The target, a lipoyl-binding domain-containing protein from Chloroflexota: MKYIITVEGETFEIEVGRGGRVWVNRRPLNVDFQGVDGLPQYSLLVDHRSYEAHIEQAEGEEWRMVVAGRPYRARLQQRRRRPQPDAARSRLPATEEVRAPLPGLLVAVPVVVGQRVVQGEVVAVLESMKMNLELRAPRDGVVQALHRSPGAEVDQGEILAVIGPDECESESTPTRNEA

The starting design, a 94-residue minibinder: GYFFDGDYYIYYDFRLRVRDDDGDDDYLDVYMYFYRRSWVVSVDGVRSEDQIRRLGRNYAYLLKADDDYSVFIRRYYDEDDDEVRYRVIYRFRQ

Modelled complex:
């Protein structure tokens, strides 16, 4: 069975055969796909790697997905339907907060305000029930704020750091009056 | 957190360092997000059923959830490490 799926403006031809064989744009994949009971959650094994996905149908033929913590929008088309133009994308915030996922003790903050970081770089270490949580920058950017110091007890959801663009004034352009 | 198609999603992406009985460090990748009154916690790299149970109880306690949470377990073979591993997906209802 063939399907046409558009994900974030890119179109994929999907063919599903017997025994879990799947082709994406005519390239074969072996996919072991299993639903999580009672949830729109799925486990996938692809090329010896484990993935989890949240998949939910929205209005019409639109689907919302979260794969490895990242959201995606997809549109499924049957073979007899014409493609539709993509909808406008949601805005992304300029800054992002690093928050405590669980209550615990803040044991380290290995960055300082003004420091450049890359996505995935450790910005705080939290201890919860003998487990050390390495909290990572959600984006590339600059550490704009640190709200807590090592030794602080924090609650779930408490903001620990703010990552965003460089605080230097970016686009203050004075008008020149030249002769 | 971030917006997705006008909706706000709160998610966390972190690495969990735990110690085994021998005192060695073990590292697990965690994705955690809130969905329809539940915390969904996906933990990859788990190495034993005992660890699955301990993590579940710890998360239930820390999230102030009932011990009546759901657990989904996917066992797989990691060819690079020549070991069996688990991805475990917990759902803790608020």
């Amino acid at each position: 069975m063939k399907y046409i799926i558009t994900v974030e403006g890119e179109t994929f031809e999907i063919e599903v055969g017997r025994g879990g064989r799947v082709w994406v744009n005519r390239r074969p994949l072996n996919v072991d796909f299993q639903g999580v009971d009672g949830l729109p959650q799925y486990s996938l094994l692809v090329d010896h790697r484990s993935y989890e996905a949240h998949i939910e149908q929205a209005e019409g033929e639109e689907w919302r997905m979260v794969v490895a913590g990242r959201p995606y929008r997809a549109r499924l088309q049957q073979r007899r339907r014409r493609p539709q133009p993509d909808a406008a994308r949601s805005r992304l915030p300029a800054t992002e907060e690093v928050r405590a996922p669980l209550p615990g003790l803040l044991v380290a903050v290995p960055v300082v305000v003004g420091q450049r970081v890359v996505q995935g770089e450790v910005v705080a270490v939290l201890e919860s029930m003998k487990m050390n949580l390495e909290l990572r920058a959600p984006r590339d950017g600059v550490v704009q704020a640190l709200h807590r110091s090592p030794g602080a007890e924090v609650d779930q959801g408490e903001i620990l750091a703010v990552i965003g663009p460089d605080e230097c004034e970016s686009e203050s352009t004075p008008t020149r009056n030249e002769a | 957190g971030y917006f997705f198609d006008g909706d706000y999603y709160i998610y966390y992406d972190f690495r969990l360092r735990v110690r085994d009985d021998d005192g060695d460090d073990d590292y697990l990748d965690v994705y955690m997000y809130f969905y329809r009154r539940s915390w969904v916690v996906s933990v990859d790299g788990v190495r034993s059923e005992d660890q699955i149970r301990r993590l579940g109880r710890n998360y239930a306690y820390l999230l102030k959830a009932d011990d009546d949470y759901s657990v989904f377990i996917r066992r797989y073979y990691d060819e690079d490490d020549d070991e069996v591993r688990y991805r475990v997906i917990y759902r803790f209802r608020q």

The binder's third strand pairs with the target's strand at Asn132–Glu134, near Arg136. Its helix covers target Leu102 and Met129, and its later strands reach the sheet around Ser43 and Ser50. Every structure and binding outcome here is computed rather than measured. Each mutant is compared with the parent, the best design so far.

Do D29E and Y59F make the binder stickier?

Prediction: Yes, stickier, and this mutant becomes the parent. Binder Asp29 only grazes target Arg136, whereas the longer glutamate forms a salt bridge. Phe59 rests on target Leu102 as tyrosine did. The bridge plausibly helps, though neither mutation is tested alone.

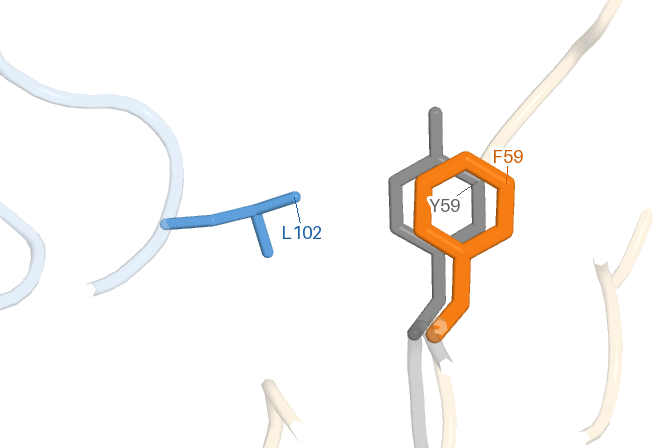
Y59F beside target Leu102, with the old side chain gray, the new one orange and target residues blue. Each close-up shows one of several predicted models, with close polar atoms joined by dashes; the discussion ignores those that don't recur across predictions.

How should G1T, R74F and R87E affect binding?

Prediction: Likely greatly impaired, with no reliable placement on the target. In the parent, Arg74 and Arg87 form salt bridges with target Asp32 and Glu52, respectively. Both become impossible, and Glu87 may repel Glu52.

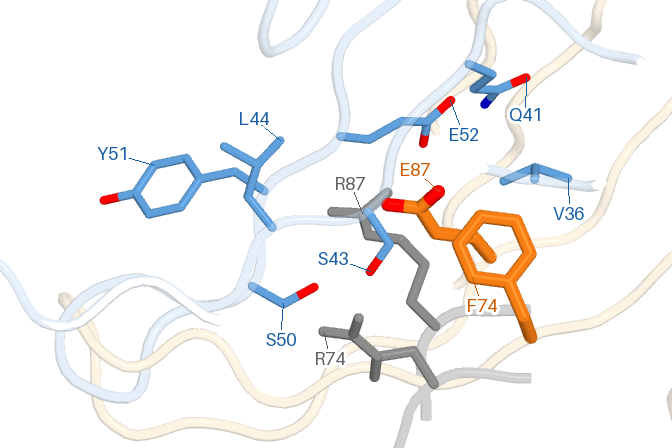
R74F and R87E laid onto the parent's pose, near target Ser43, Ser50 and Glu52.

Is binding enhanced by F4Y, Y77N and D80Q?

Prediction: No, essentially unaltered. Tyr4 keeps the ring against target Pro71 and Tyr72 and adds a hydrogen bond to Glu8. Binder position 77 stays peripheral, while Gln80 gives up a salt bridge to target Arg49. Gain and loss may cancel.

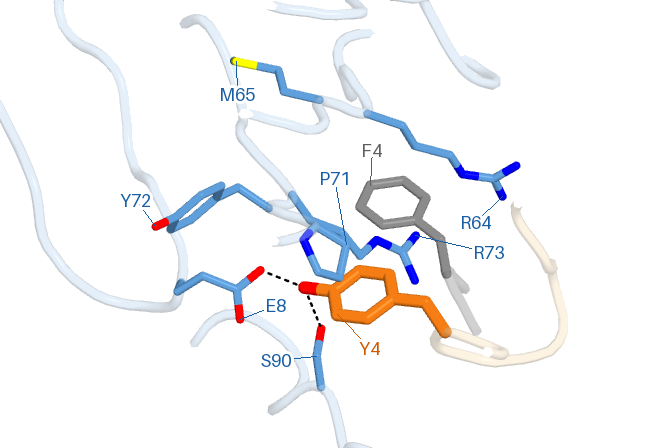
F4Y near target Glu8, Pro71 and Tyr72.

Are Y2L, F4Y and F14M bad news for binding?

Prediction: No, neutral news. Leu2 still meets target Pro71, though this time Tyr4 loses touch with the target. Met14 covers target Pro101, Leu133 and Leu135 as phenylalanine does, suggesting that this greasy patch does not require a ring.

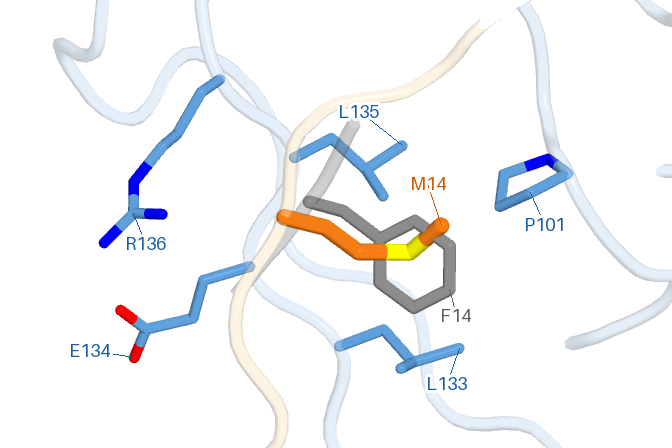
F14M against target Pro101, Leu133 and Leu135.

Do F4Y, Y12L and F72Y make the binder stickier?

Prediction: No, far less sticky, and its position becomes uncertain. The parent's Tyr12 lies across target Arg99–Pro101, and Phe72 touches target Val36. Since F4Y appears in two neutral mutants, suspicion falls on losing the ring at 12 or adding a hydroxyl at 72.

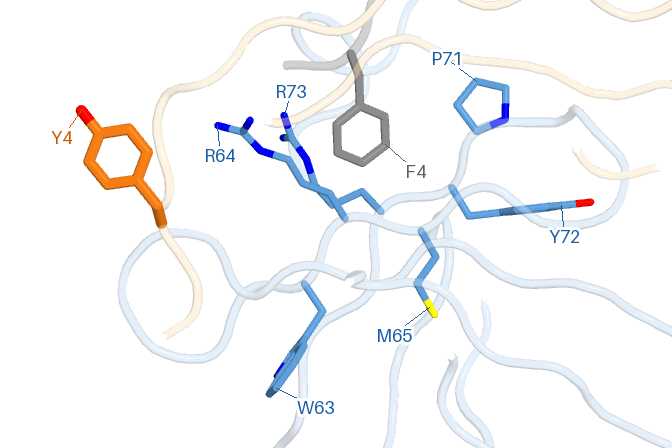
F4Y laid onto the parent's pose, near target Arg64, Pro71 and Tyr72.

What binding outcome is expected from Y61H, R74Y and R75E?

Prediction: Likely improved, and all three are carried forward. His61 keeps the contact with target Met129. Tyr74 gives up arginine's bonds to target Asp32, Gln34 and Ser43, and Glu75 makes no lasting contact. Elsewhere, binder Arg17 gains a salt bridge to target Glu134, but the contacts do not clearly explain the improvement.

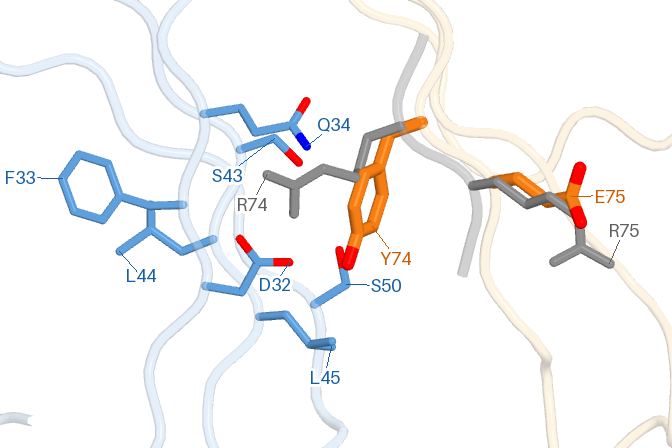
R74Y and R75E near target Asp32, Gln34, Ser43 and Leu45.

Do I10P and V40I enhance binding?

Prediction: No, it is essentially unaltered. Binder loop position 10 stays clear of the target, and Ile40 loses valine's contact with target Leu39, which appears dispensable.

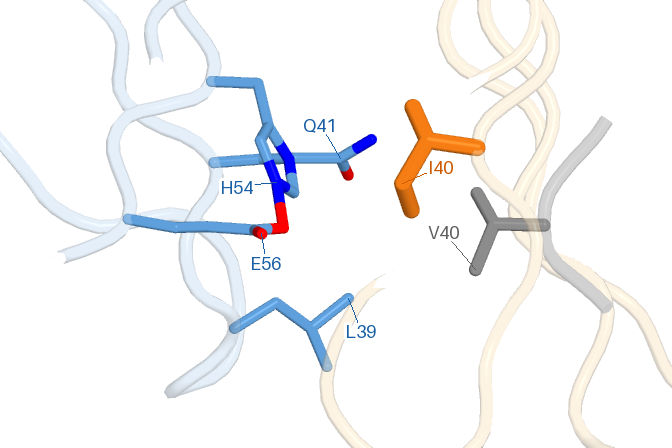
V40I near target Leu39 and Gln41.

Do R15V, L63F and R87D spell trouble for binding?

Prediction: Yes, it suffers badly, and the binder shifts. Val15 keeps the backbone hydrogen bond to target Glu134 but cannot form arginine's salt bridge. Asp87 loses the hold on target Ser50–Glu52, while Phe63 still meets Leu102. Removing positive charges that face glutamates is the likely cost.

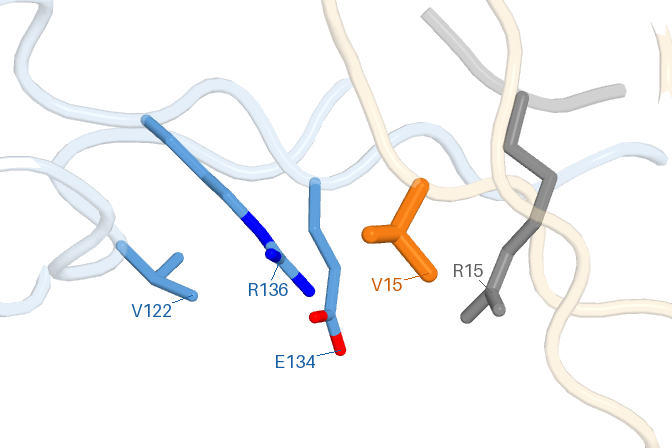
R15V beside target Glu134 and Arg136.

Is the binder stickier with Y27E and R91F?

Prediction: No, far less sticky. Phe91 finds target Val36, but the pose moves and binder Tyr33 loses its hydrogen bond to target Gln41. Glu27 replaces a tyrosine that skims target Glu134, so repulsion may contribute.

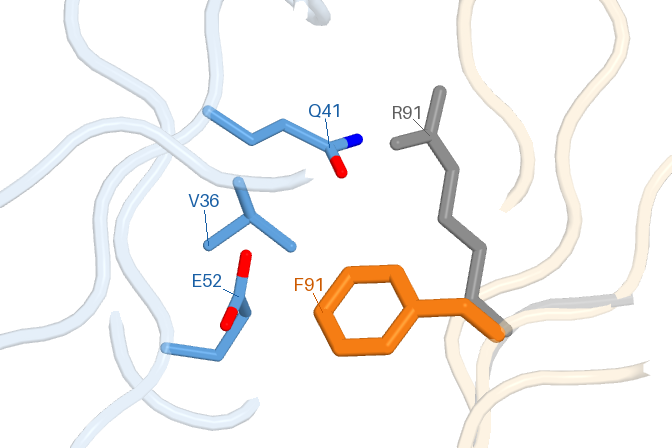
R91F near target Val36, Gln41 and Glu52, with the parent laid onto the new pose.

How should binding respond to Y12W and H61W?

Prediction: Likely impaired. Trp12 still covers target Arg99–Pro101 and adds a hydrogen bond to the Arg99 backbone, while Trp61 stays on target Met129. The contacts leave the decline unexplained.

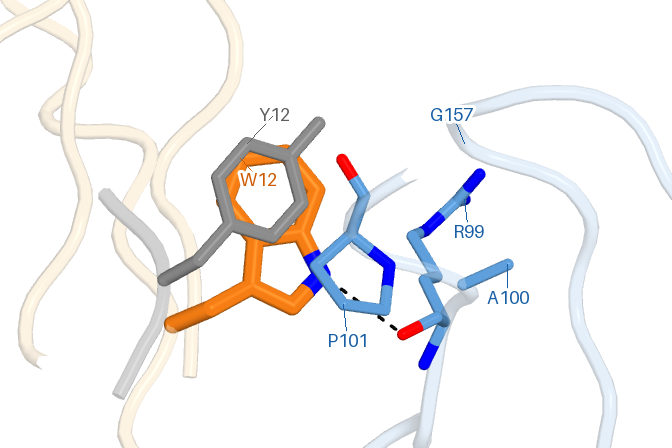
Y12W over target Arg99, Ala100 and Pro101.

Is binding enhanced by R15K, Y27W and I89V?

Prediction: No, diminished. Trp27 settles against target Glu134, but Lys15, despite its charge, makes no salt bridge there, and binder Arg17 loses its own. The smaller Val89 keeps target Val36 but loses Gln41. Arginine's reach and forked tip may matter at position 15.

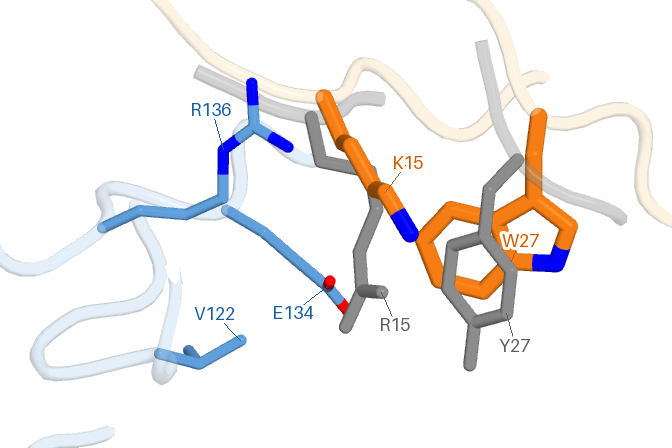
R15K and Y27W near target Glu134 and Arg136.

Are Y12G and N58Q bad news for binding?

Prediction: Yes, binding suffers. With no side chain, Gly12 leaves target Arg99–Pro101, probably the larger loss. In the binder's helix, Gln58 retains target Met131 but lets go of Met129.

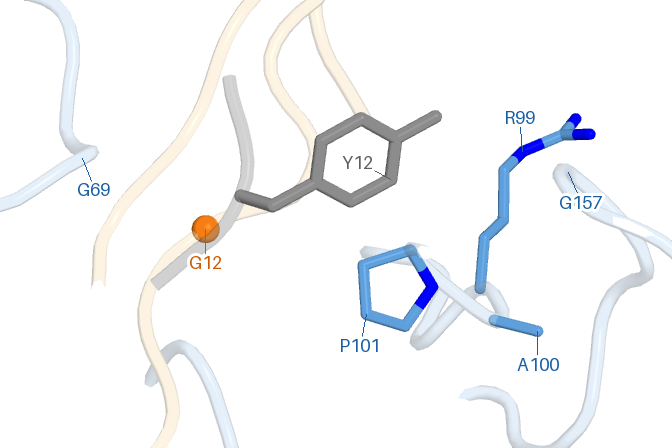
Y12G beside target Arg99, Ala100 and Pro101.

Do R15F, V40I and R87H make the binder stickier?

Prediction: No, less sticky. Phe15 leans on target Arg136 and cannot form a salt bridge to Glu134, while binder Asp13 and Glu29 lose their bridges to Arg136. His87 merely brushes target Ser50–Glu52. V40I appears earlier in a neutral mutant, so the arginine replacements are likelier causes.

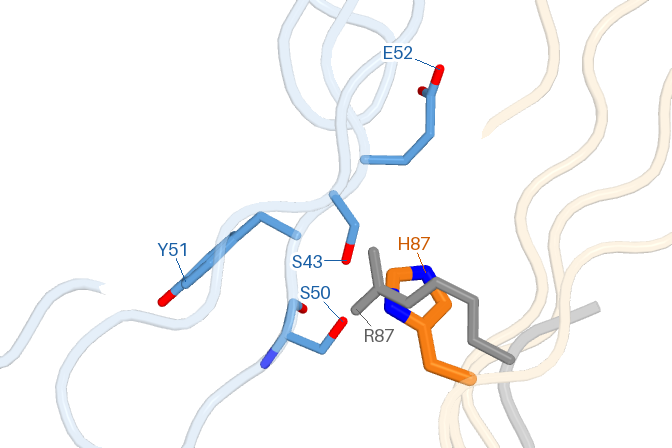
R87H near target Ser50, Tyr51 and Glu52.

What is expected of binding with F34E, D50R and V84I?

Prediction: Likely improved, making this the new parent. None of these positions holds a target contact before or after. Yet binder Phe3 gains target Pro93, Met32 regains Pro101, and Tyr12 forms a hydrogen bond to Gln156. The effect is presumably indirect, perhaps through the binder's own fold.

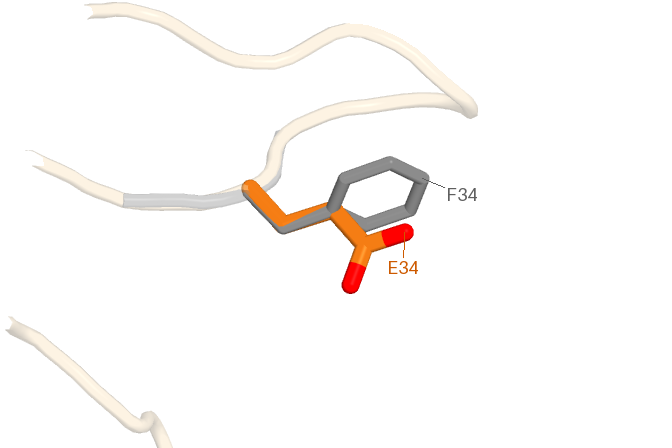
F34E, with the parent laid onto the new pose and no target residue close enough to draw.

Do F3R, R17H and R87H enhance binding?

Prediction: No, they diminish it. Arg3 loses phenylalanine's contact with target Pro93 and its backbone bond to Arg91. His17 keeps the backbone bond to target Asn132 but no longer nestles against it. Binder Arg87 is already marginal in this parent, so the other mutations may matter more.

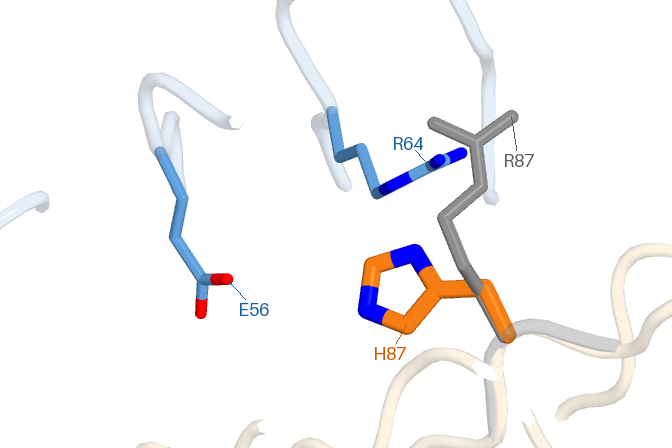
R87H near target Glu56 and Arg64, with the parent laid onto the new pose.

Do Y11K, Y12F and Y33L hurt binding?

Prediction: Yes, binding suffers, and the pose changes. Phe12 still covers target Arg99–Pro101 but lacks the hydroxyl to bond with Gln156, a plausible cost. Lys11 and Leu33 make no lasting contact, and binder Phe3 and Phe72 slip off target Pro93 and Val36.

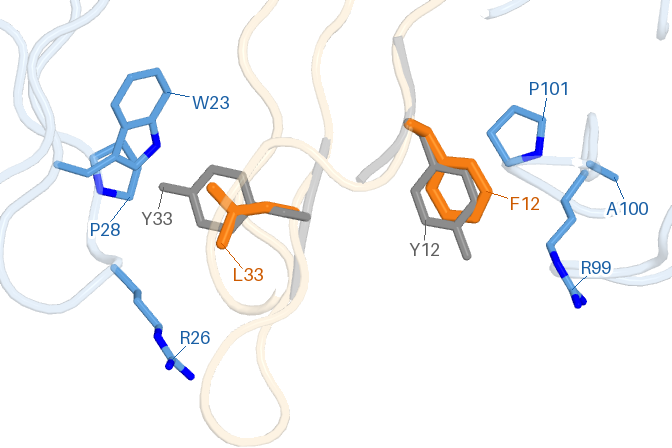
Y12F and Y33L with target Arg26, Arg99 and Pro101, the parent laid onto the new pose.

Is the binder stickier with L55F, Y74V and E75D?

Prediction: No, less sticky. Phe55 gains contact with target Met131, and Asp75 stays off the interface. Tyr74 spans target Val36 and Ser43 in this parent, whereas the smaller valine meets Gln34 instead, which may explain the decline.

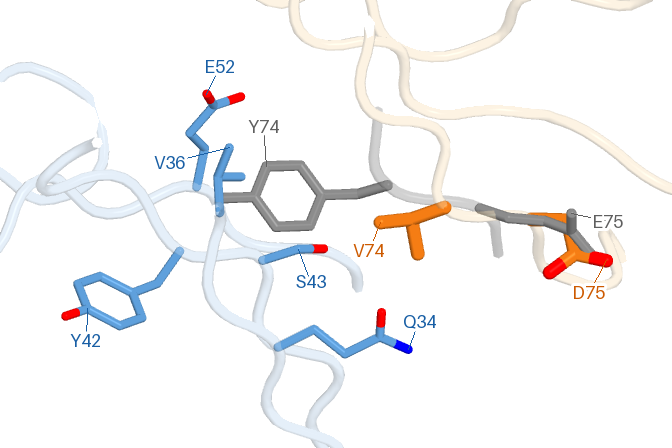
Y74V and E75D near target Gln34, Val36 and Ser43.

How should G1L, R15L and M32E affect binding?

Prediction: Likely greatly impaired, with the binder displaced. Leu1 makes no lasting contact, and Leu15 forfeits the salt bridge to target Glu134. Glu32 forms a hydrogen bond to target Gln156 while binder Tyr12 loses its own. It also puts a charge against nonpolar target Pro101, probably a poor match.

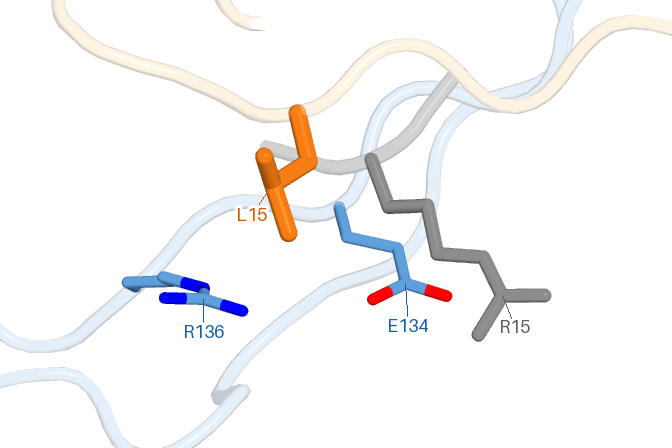
R15L beside target Glu134 and Arg136.

The best design carries D29E, F34E, D50R, Y59F, Y61H, R74Y, R75E and V84I. It has a confidently modelled interface and is predicted to bind far better than the start: GYFFDGDYYIYYDFRLRVRDDDGDDDYLEVYMYEYRRSWVVSVDGVRSERQIRRLGRNFAHLLKADDDYSVFIYEYYDEDDDEIRYRVIYRFRQ

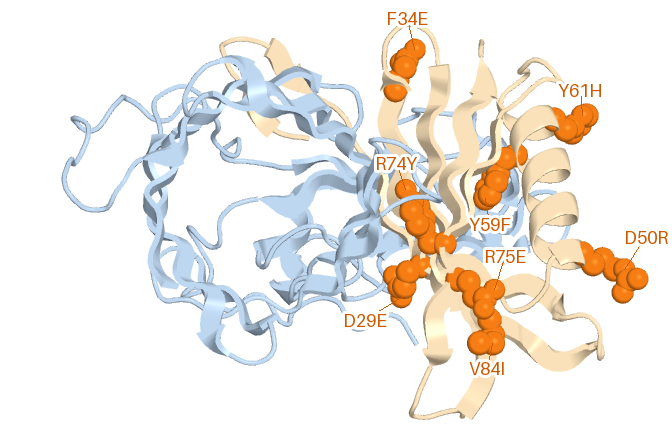
The final complex, with the target pale blue, the binder pale orange and the mutated side chains as orange spheres.

The predictions favor a binder strand paired with target Asn132–Glu134 and flanked by complementary charges: Arg15 for target Glu134, and Asp13 and Glu29 for target Arg136. They favor tyrosine at binder position 12, covering target Arg99–Pro101 and reaching Gln156. Nonpolar side chains suit binder positions 14, 16 and 32 over the target's Pro101, Met131 and Leu133 patch, and positions 59, 62 and 63 around target Leu102. Binder rings at 3, 72 and 74 hold the edges, at target Pro93, Val36 and Ser43.

The predictions argue against replacing binder Tyr12 or Arg15, even conservatively, and against acids at binder positions 27, 32 and 87. Because every mutant combines mutations, these preferences remain inferences.